Biochemist: The target is a 4'-phosphopantetheinyl transferase superfamily protein from Brevibacterium antiquum: MLNAADQPILTGAAREPLWSQGFLGSITHSRGWCKVAVAQEGVLDYLGIDVEVAALIPENVARTIHSPDELRNAADQVQLADLTSVVIFSAKESVFKAYFQATTIKLAFSQIHMTLDGDGSFWASLAHSDLPSRFSSIAGAWTISEGYVMTAAFQLKS

The starting nanobody, numbered sequentially along its chain, is: QVQLVESGGGLVQAGGSLRLSCAASGYLSRFSAVGWYRQAPGKERELVAGIFISDGRTYYADSVKGRFTISRDNAKNTVYLQMNSLKPEDTAVYYCAALEKGSLLLLYWGQGTQVTVSS

Computed backbone of the complex, before any changes:
């Protein structure tokens, strides 16, 4: 079950019945988070967000999401180590969503190299032969709150 | 109220070097990450380098790897971008941006500093 717990940047756009197919969301999530996102929405050219239930991903599925290096580098950064794979998954979903509208390129998980920081930021490197160089990296944020992983990937407005 | 102020831009010949500074009006420790972006004339803004404040790990776009170095001085609340072996395609306005620790989208960014690389 997915909730769009922090869709305040999407208050205007969150009138849509969910951000994309396959996501469940509500505009009634945290007021504090909503206020922060609205203030920053006008500074971004690209934005992808994702919300996942904070649950363990089975190892055989996790291997399709991230490399051993990604897991090793992230394991010391996620306070609840059992949730490292779902944080990486959600972050990669956010990265894909941020750039898909502009590029129409369907990025595979293996084409996104994710590095997390324990203070709630991440950096992604993207590798795809058809991807313009300006889309080869993106910064983002992650948090775990109230049983959900929430992530955002963003690029500053030109 | 956090302000980020970039400085150090200017005119330099190809092959030259510049050091950009991003001075924060408060402590760097309030941020989870600081990044340098650039916007060339007629182009979209792109992320070129970043640093995680907690542990100092750094990231670079492929186009600047080996030539640019991001670093920080916590005592001065400043993040630097050392740019070496500059090329005409590095000509852009350079901006720093910072992500508030614990936030998904609370971003601060400066006014930018112009870098012009002539042949």
């Amino acid at each position: 079950m997915l909730n769009a717990a922090d869709q305040p940047i999407l208050t205007g756009a969150a009138r849509e019945p969910l951000w994309s197919q396959g996501f469940l969301g509500s505009i009634t999530h945290s007021r504090g988070w909503c206020k922060v996102a609205v203030a920053q929405e006008g500074v971004l050219d690209y934005l992808g967000i994702d919300v996942e239930v904070a649950a363990l991903i089975p190892e055989n599925v996790a291997r399709t999401i991230h490399s051993p290096d990604e897991l090793r580098n992230a394991a010391d950064q996620v306070q609840l180590a059992d949730l490292t794979s779902v944080v990486i998954f959600s972050a990669k979903e956010s990265v894909f969503k941020a750039y898909f509208q502009a590029t129409t390129i369907k990025l595979a998980f293996s084409q996104i190299h994710m590095t997390l920081d324990g203070d709630g930021s991440f950096w992604a490197s993207l590798a795809h032969s058809d991807l313009p160089s300006r889309f080869s990296s993106i910064a983002g944020a992650w948090t775990i709150s109230e049983g959900y992983v929430m992530t955002a990937a963003f690029q500053l407005k030109s | 109220q956090v302000q980020l102020v970039e400085s150090g831009g200017g005119l330099v010949q190809a092959g030259g070097s510049l050091r950009l500074s991003c001075a924060a009006s408060g402590y760097l420790s309030r941020f989870s990450a600081v990044g340098w972006y650039r916007q060339a004339p007629g182009k979209e803004r792109e992320l070129v380098a970043g640093i995680f404040i907690s542990d100092g790990r750094t990231y670079y776009a492929d186009s600047v790897k080996g030539r640019f170095t991001i670093s920080r001085d916590n005592a001065k609340n400043t993040v630097y971008l050392q740019m070496n072996s500059l090329k005409p395609e590095d000509t852009a306005v350079y901006y720093c941006a910072a992500l508030e620790k614990g936030s998904l989208l609370l971003l601060y960014w400066g006014q930018g500093t112009q870098v012009t690389v002539s042949s």

Structural biologist: All the structures and binding changes here are computed predictions, not measurements.

Biochemist: What does L104F, in the nanobody's CDR3, do?

Structural biologist: The leucine lies against target strand residues A141, W142, T143, M150 and T151. The predicted effect is positive, so this becomes the template, the design that later mutations build on. Phenylalanine keeps those contacts and adds target M1 and A152, probably because its broad ring covers more of the patch. Elsewhere, binder K101 loses its salt bridge to target D119, and binder L105 leaves target L47.

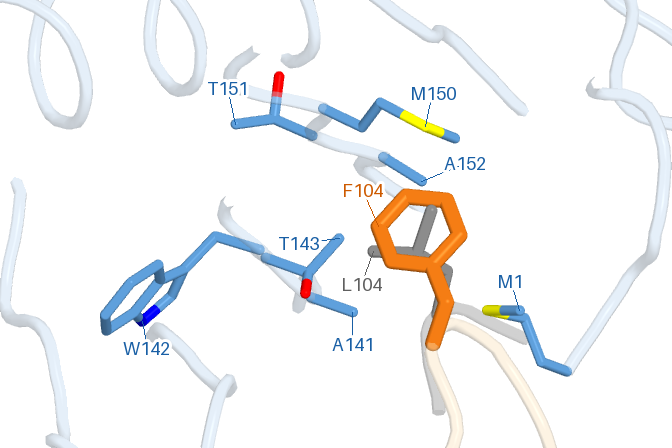
L104F beside target M1, A141–T143 and M150–A152, with the old side chain gray, the new one orange and target residues blue. These views use one predicted model apiece and draw its polar contacts as dashes; the text goes by what most predictions agree on, which may be fewer bonds.

Biochemist: And S32G, in CDR1?

Structural biologist: The serine rests against D119 in a target loop. Replacing it is predicted to be harmful, so it stays. Glycine only grazes target D117, D119 and S121. Removing the side chain probably costs a small contact and may loosen CDR1.

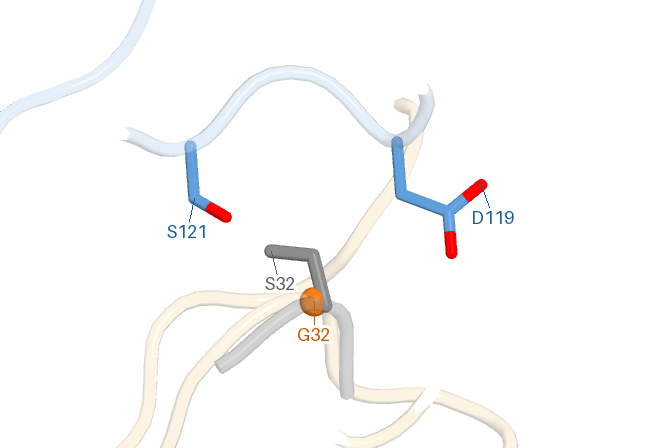
S32G with target D119 and S121.

Biochemist: What about S103Y, in CDR3?

Structural biologist: This serine has no consistent contact with the target. The predicted effect is negative, and the template stands. Tyrosine finds no steady partner either, so the contacts don't explain the loss.

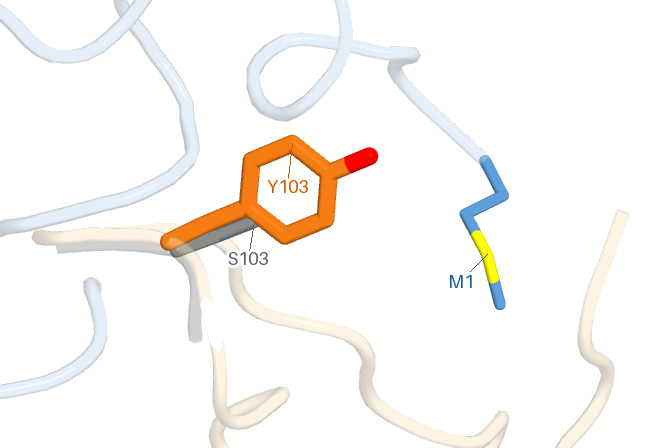
S103Y with target M1.

Biochemist: How does Y59K fare, in CDR2?

Structural biologist: The tyrosine sits against target W123, S125 and S137. Lysine is predicted to be very harmful and is dropped. No reliable binding arrangement emerges, but a flexible, charged chain is probably a poor substitute for a flat ring beside the target's tryptophan.

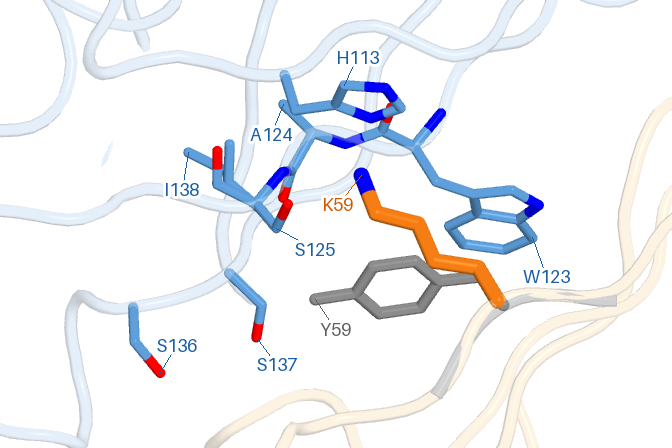
Y59K overlaid on the template's pose, near target W123, A124, S125 and S137.

Biochemist: What happens with K101H, in CDR3?

Structural biologist: The lysine touches target D119, though without a salt bridge in this template. The predicted effect is negative, so lysine remains. Histidine still touches D119, but it is shorter and mostly neutral, which may suit an acidic neighbor less well.

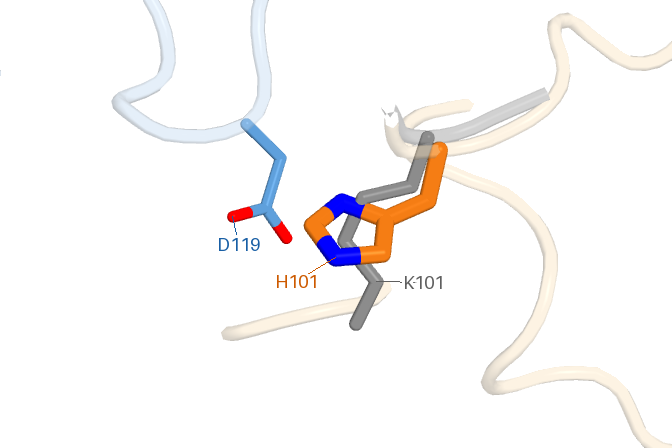
K101H with target D119.

Biochemist: And K101E?

Structural biologist: This replaces the same lysine beside target D119. It is predicted to be very harmful and is discarded. The binder has no dependable placement, though repulsion between glutamate and aspartate is a plausible cause. Positive, neutral and negative side chains fall in the order that an acidic partner would suggest.

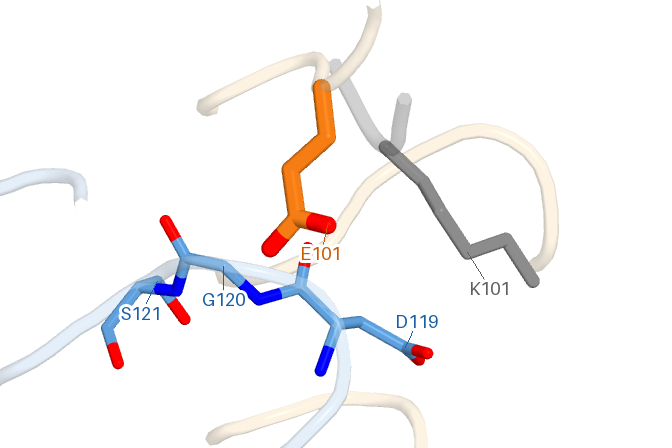
K101E overlaid on the template's pose, near target D119, G120 and S121.

Biochemist: Back at binder position 104, what does F104Q do?

Structural biologist: The ring covers target M1, A141–T143 and M150–A152. The predicted effect is strongly negative, so we keep phenylalanine. The binder shifts, and glutamine merely brushes target G25. Binder Y59 and L107 pick up target T115 and L156, respectively, while binder R57 loses a hydrogen bond to target Q77 and binder L105 leaves target A152. A polar amide probably cannot replace the ring's hydrophobic packing.

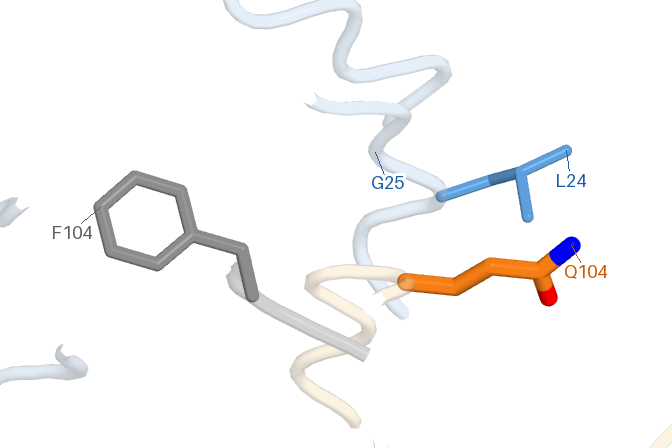
F104Q near target L24 and G25, with the template overlaid on the new pose.

Biochemist: And F104T?

Structural biologist: It removes the same ring from the same patch. This too is predicted to be very harmful and is not kept. Threonine makes no lasting contact, and the binder moves, its framework Y37 leaving target Q155 and its L47 leaving target I138 and A139. Both polar replacements displace the binder, suggesting that a large hydrophobic residue here anchors it.

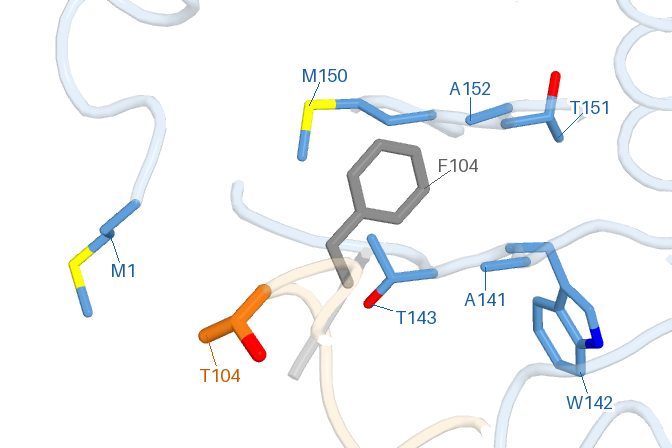
F104T with target M1, A141–T143 and M150–A152.

Biochemist: What comes of F52W, in CDR2?

Structural biologist: The phenylalanine nestles against target T115–D117 and S121–W123. The predicted effect is strongly negative, leaving the template unchanged. With no trustworthy pose I can only infer why: the site may fit a single ring closely and lack room for tryptophan's double ring.

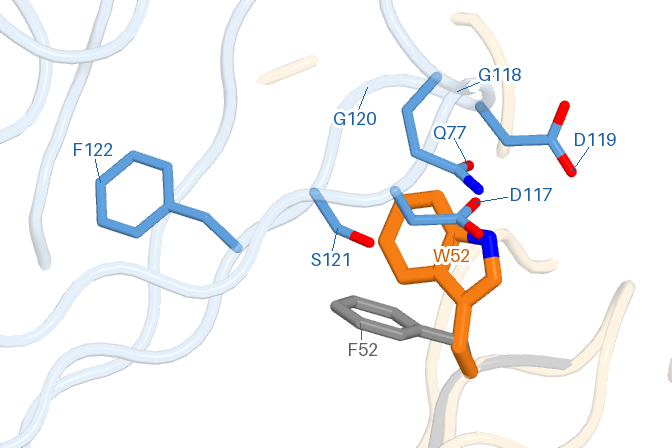
F52W overlaid on the template's pose, near target D117–F122 and Q77.

Biochemist: How about L106F, in CDR3?

Structural biologist: The leucine has no regular partner on the target. The mutation is predicted to be helpful and joins L104F in the template. The ring reaches target E16 and P17, and proline offers a good surface for aromatic packing, which may explain the gain. Binder L99 also gains target F154, and binder K101 regains its salt bridge to target D119. Meanwhile target D117 loses a hydrogen bond with binder S54 and a salt bridge with binder R57, but is also relieved of the nearby like charge of binder D55.

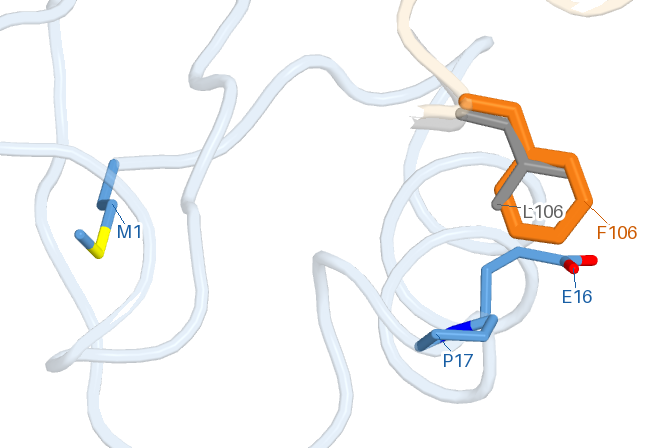
L106F with target M1, E16 and P17.

Biochemist: What does V34I do, in CDR1?

Structural biologist: The valine only skims target W123. Here the predicted effect is negative, and valine stays. Isoleucine makes no better contact, and binder K101's salt bridge to target D119 disappears. The extra bulk might disturb the binder's own packing, but the contacts give no clear cause.

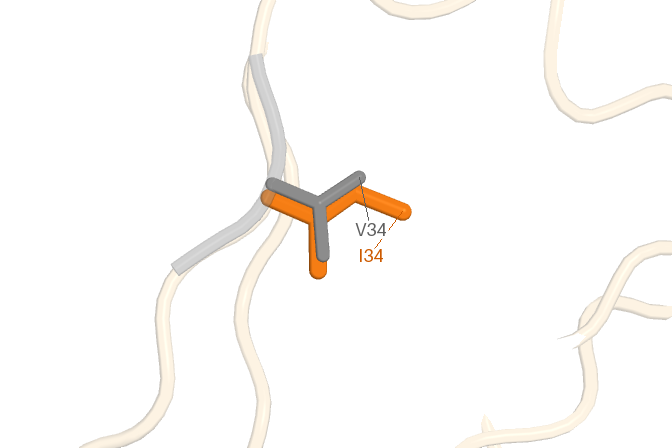
V34I, with no target residue close enough to be drawn.

Biochemist: And L105F, in CDR3?

Structural biologist: The leucine contacts target W19, A152 and F154. Phenylalanine is predicted to be very harmful, so it is set aside. The new ring lands on target A141–T143 and M150–A152, the patch that binder F104 occupies in the template, and the binder shifts. Its L47 loses a backbone hydrogen bond to target S137 and contact with target I138, and its Y59 leaves target S125. The ring may compete for its neighbor's site and pull the interface out of register.

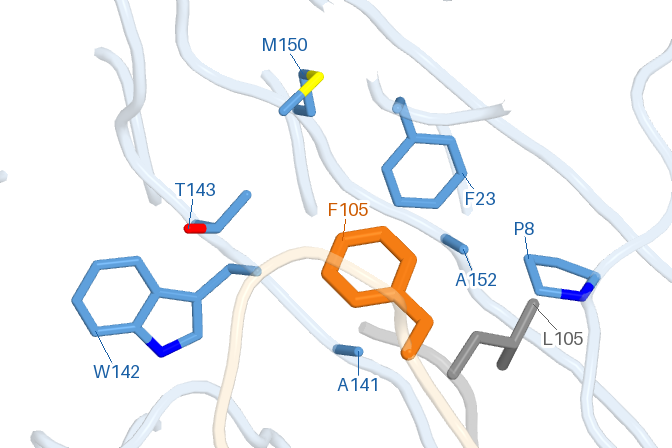
L105F with target P8, F23, A141–T143, M150 and A152.

Biochemist: What is the result of Y59F, in CDR2?

Structural biologist: The tyrosine still lies on target W123, S125 and S137. The predicted effect is positive, and the template takes it up. Phenylalanine retains those contacts and adds target A124. Together with the lysine result, this suggests that the ring is what counts, and that it settles closer without the hydroxyl.

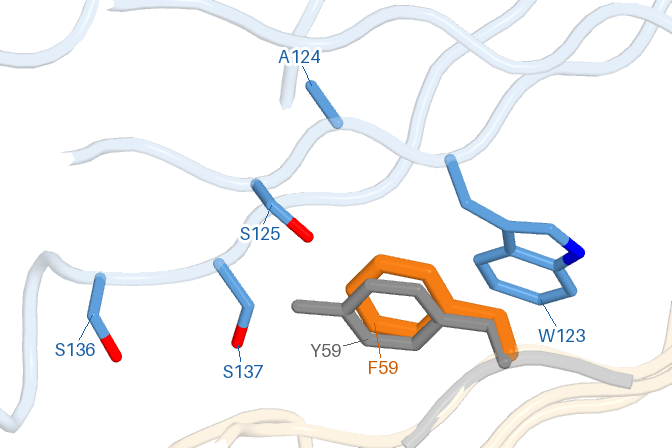
Y59F with target W123–S125, S136 and S137.

Biochemist: What about L105N?

Structural biologist: In this template the CDR3 leucine leans on target A152 and F154. Asparagine is predicted to be harmful, so leucine is retained. The new side chain holds no steady contact, and binder S54 loses a hydrogen bond to target D119. This spot seems to suit a medium-sized hydrophobic residue better than either an amide or a ring.

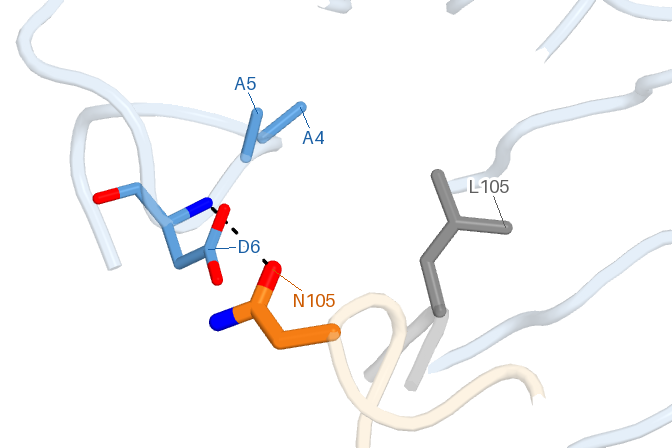
L105N near target A4, A5 and D6, with the template overlaid on the new pose.

Biochemist: And F52E?

Structural biologist: This replaces the CDR2 ring lying against target T115–D117 and S121–W123. The predicted effect is strongly negative, and phenylalanine stays. The binder has no convincing placement. Glutamate would give up the ring's packing and bring negative charge near target D117 and D119. Considering tryptophan as well, both size and chemistry seem to matter.

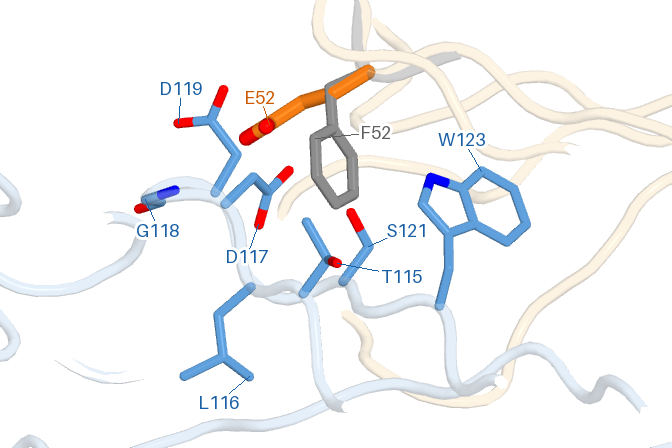
F52E overlaid on the template's pose, near target T115–D119, S121 and W123.

Biochemist: Which design comes out best overall?

Structural biologist: The one carrying Y59F/L104F/L106F. Its predicted binding is far better than the starting design's, and its interface is modelled with confidence. Its sequence is: QVQLVESGGGLVQAGGSLRLSCAASGYLSRFSAVGWYRQAPGKERELVAGIFISDGRTFYADSVKGRFTISRDNAKNTVYLQMNSLKPEDTAVYYCAALEKGSFLFLYWGQGTQVTVSS

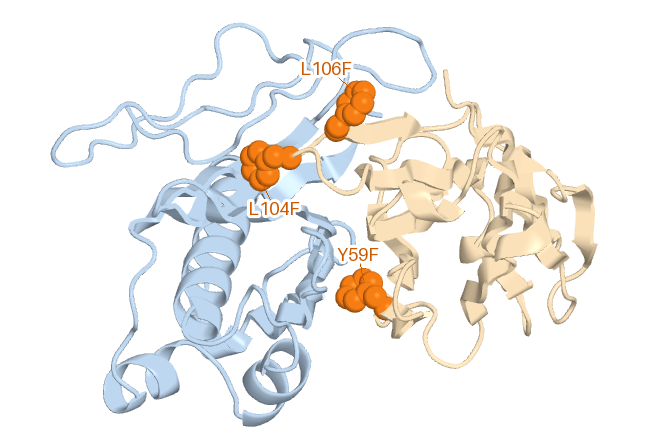
The final complex, with the target pale blue, the binder pale orange and the side chains of Y59F/L104F/L106F as orange spheres.

Biochemist: So what does this target want from a binder?

Structural biologist: The predictions favor hydrophobic side chains of well-matched size across its strands. Phenylalanine suits binder position 52 against target T115–D117 and S121–W123, position 59 against W123–S125 and S137, and position 104 against A141–T143 and M150–A152. Leucine suits 105, on target A152 and F154. Phenylalanine is also favored at 106, though its partner is less certain: in the final complex it touches target I9 rather than E16 and P17. Beside target D119, the predictions prefer lysine at binder position 101 and serine at 32.

The framework makes contacts too, although no step tests them. Binder Y37 and R45 meet target L156, binder E44 forms a salt bridge with target R134, and binder L47 lies on target W123 and S137–A139.

The predictions argue against putting polar or charged side chains in place of the binder's hydrophobic anchors, and against negative charge near target D119. Bulk alone is not favored either, since larger side chains at binder positions 34, 52, 103 and 105 are all predicted to be harmful.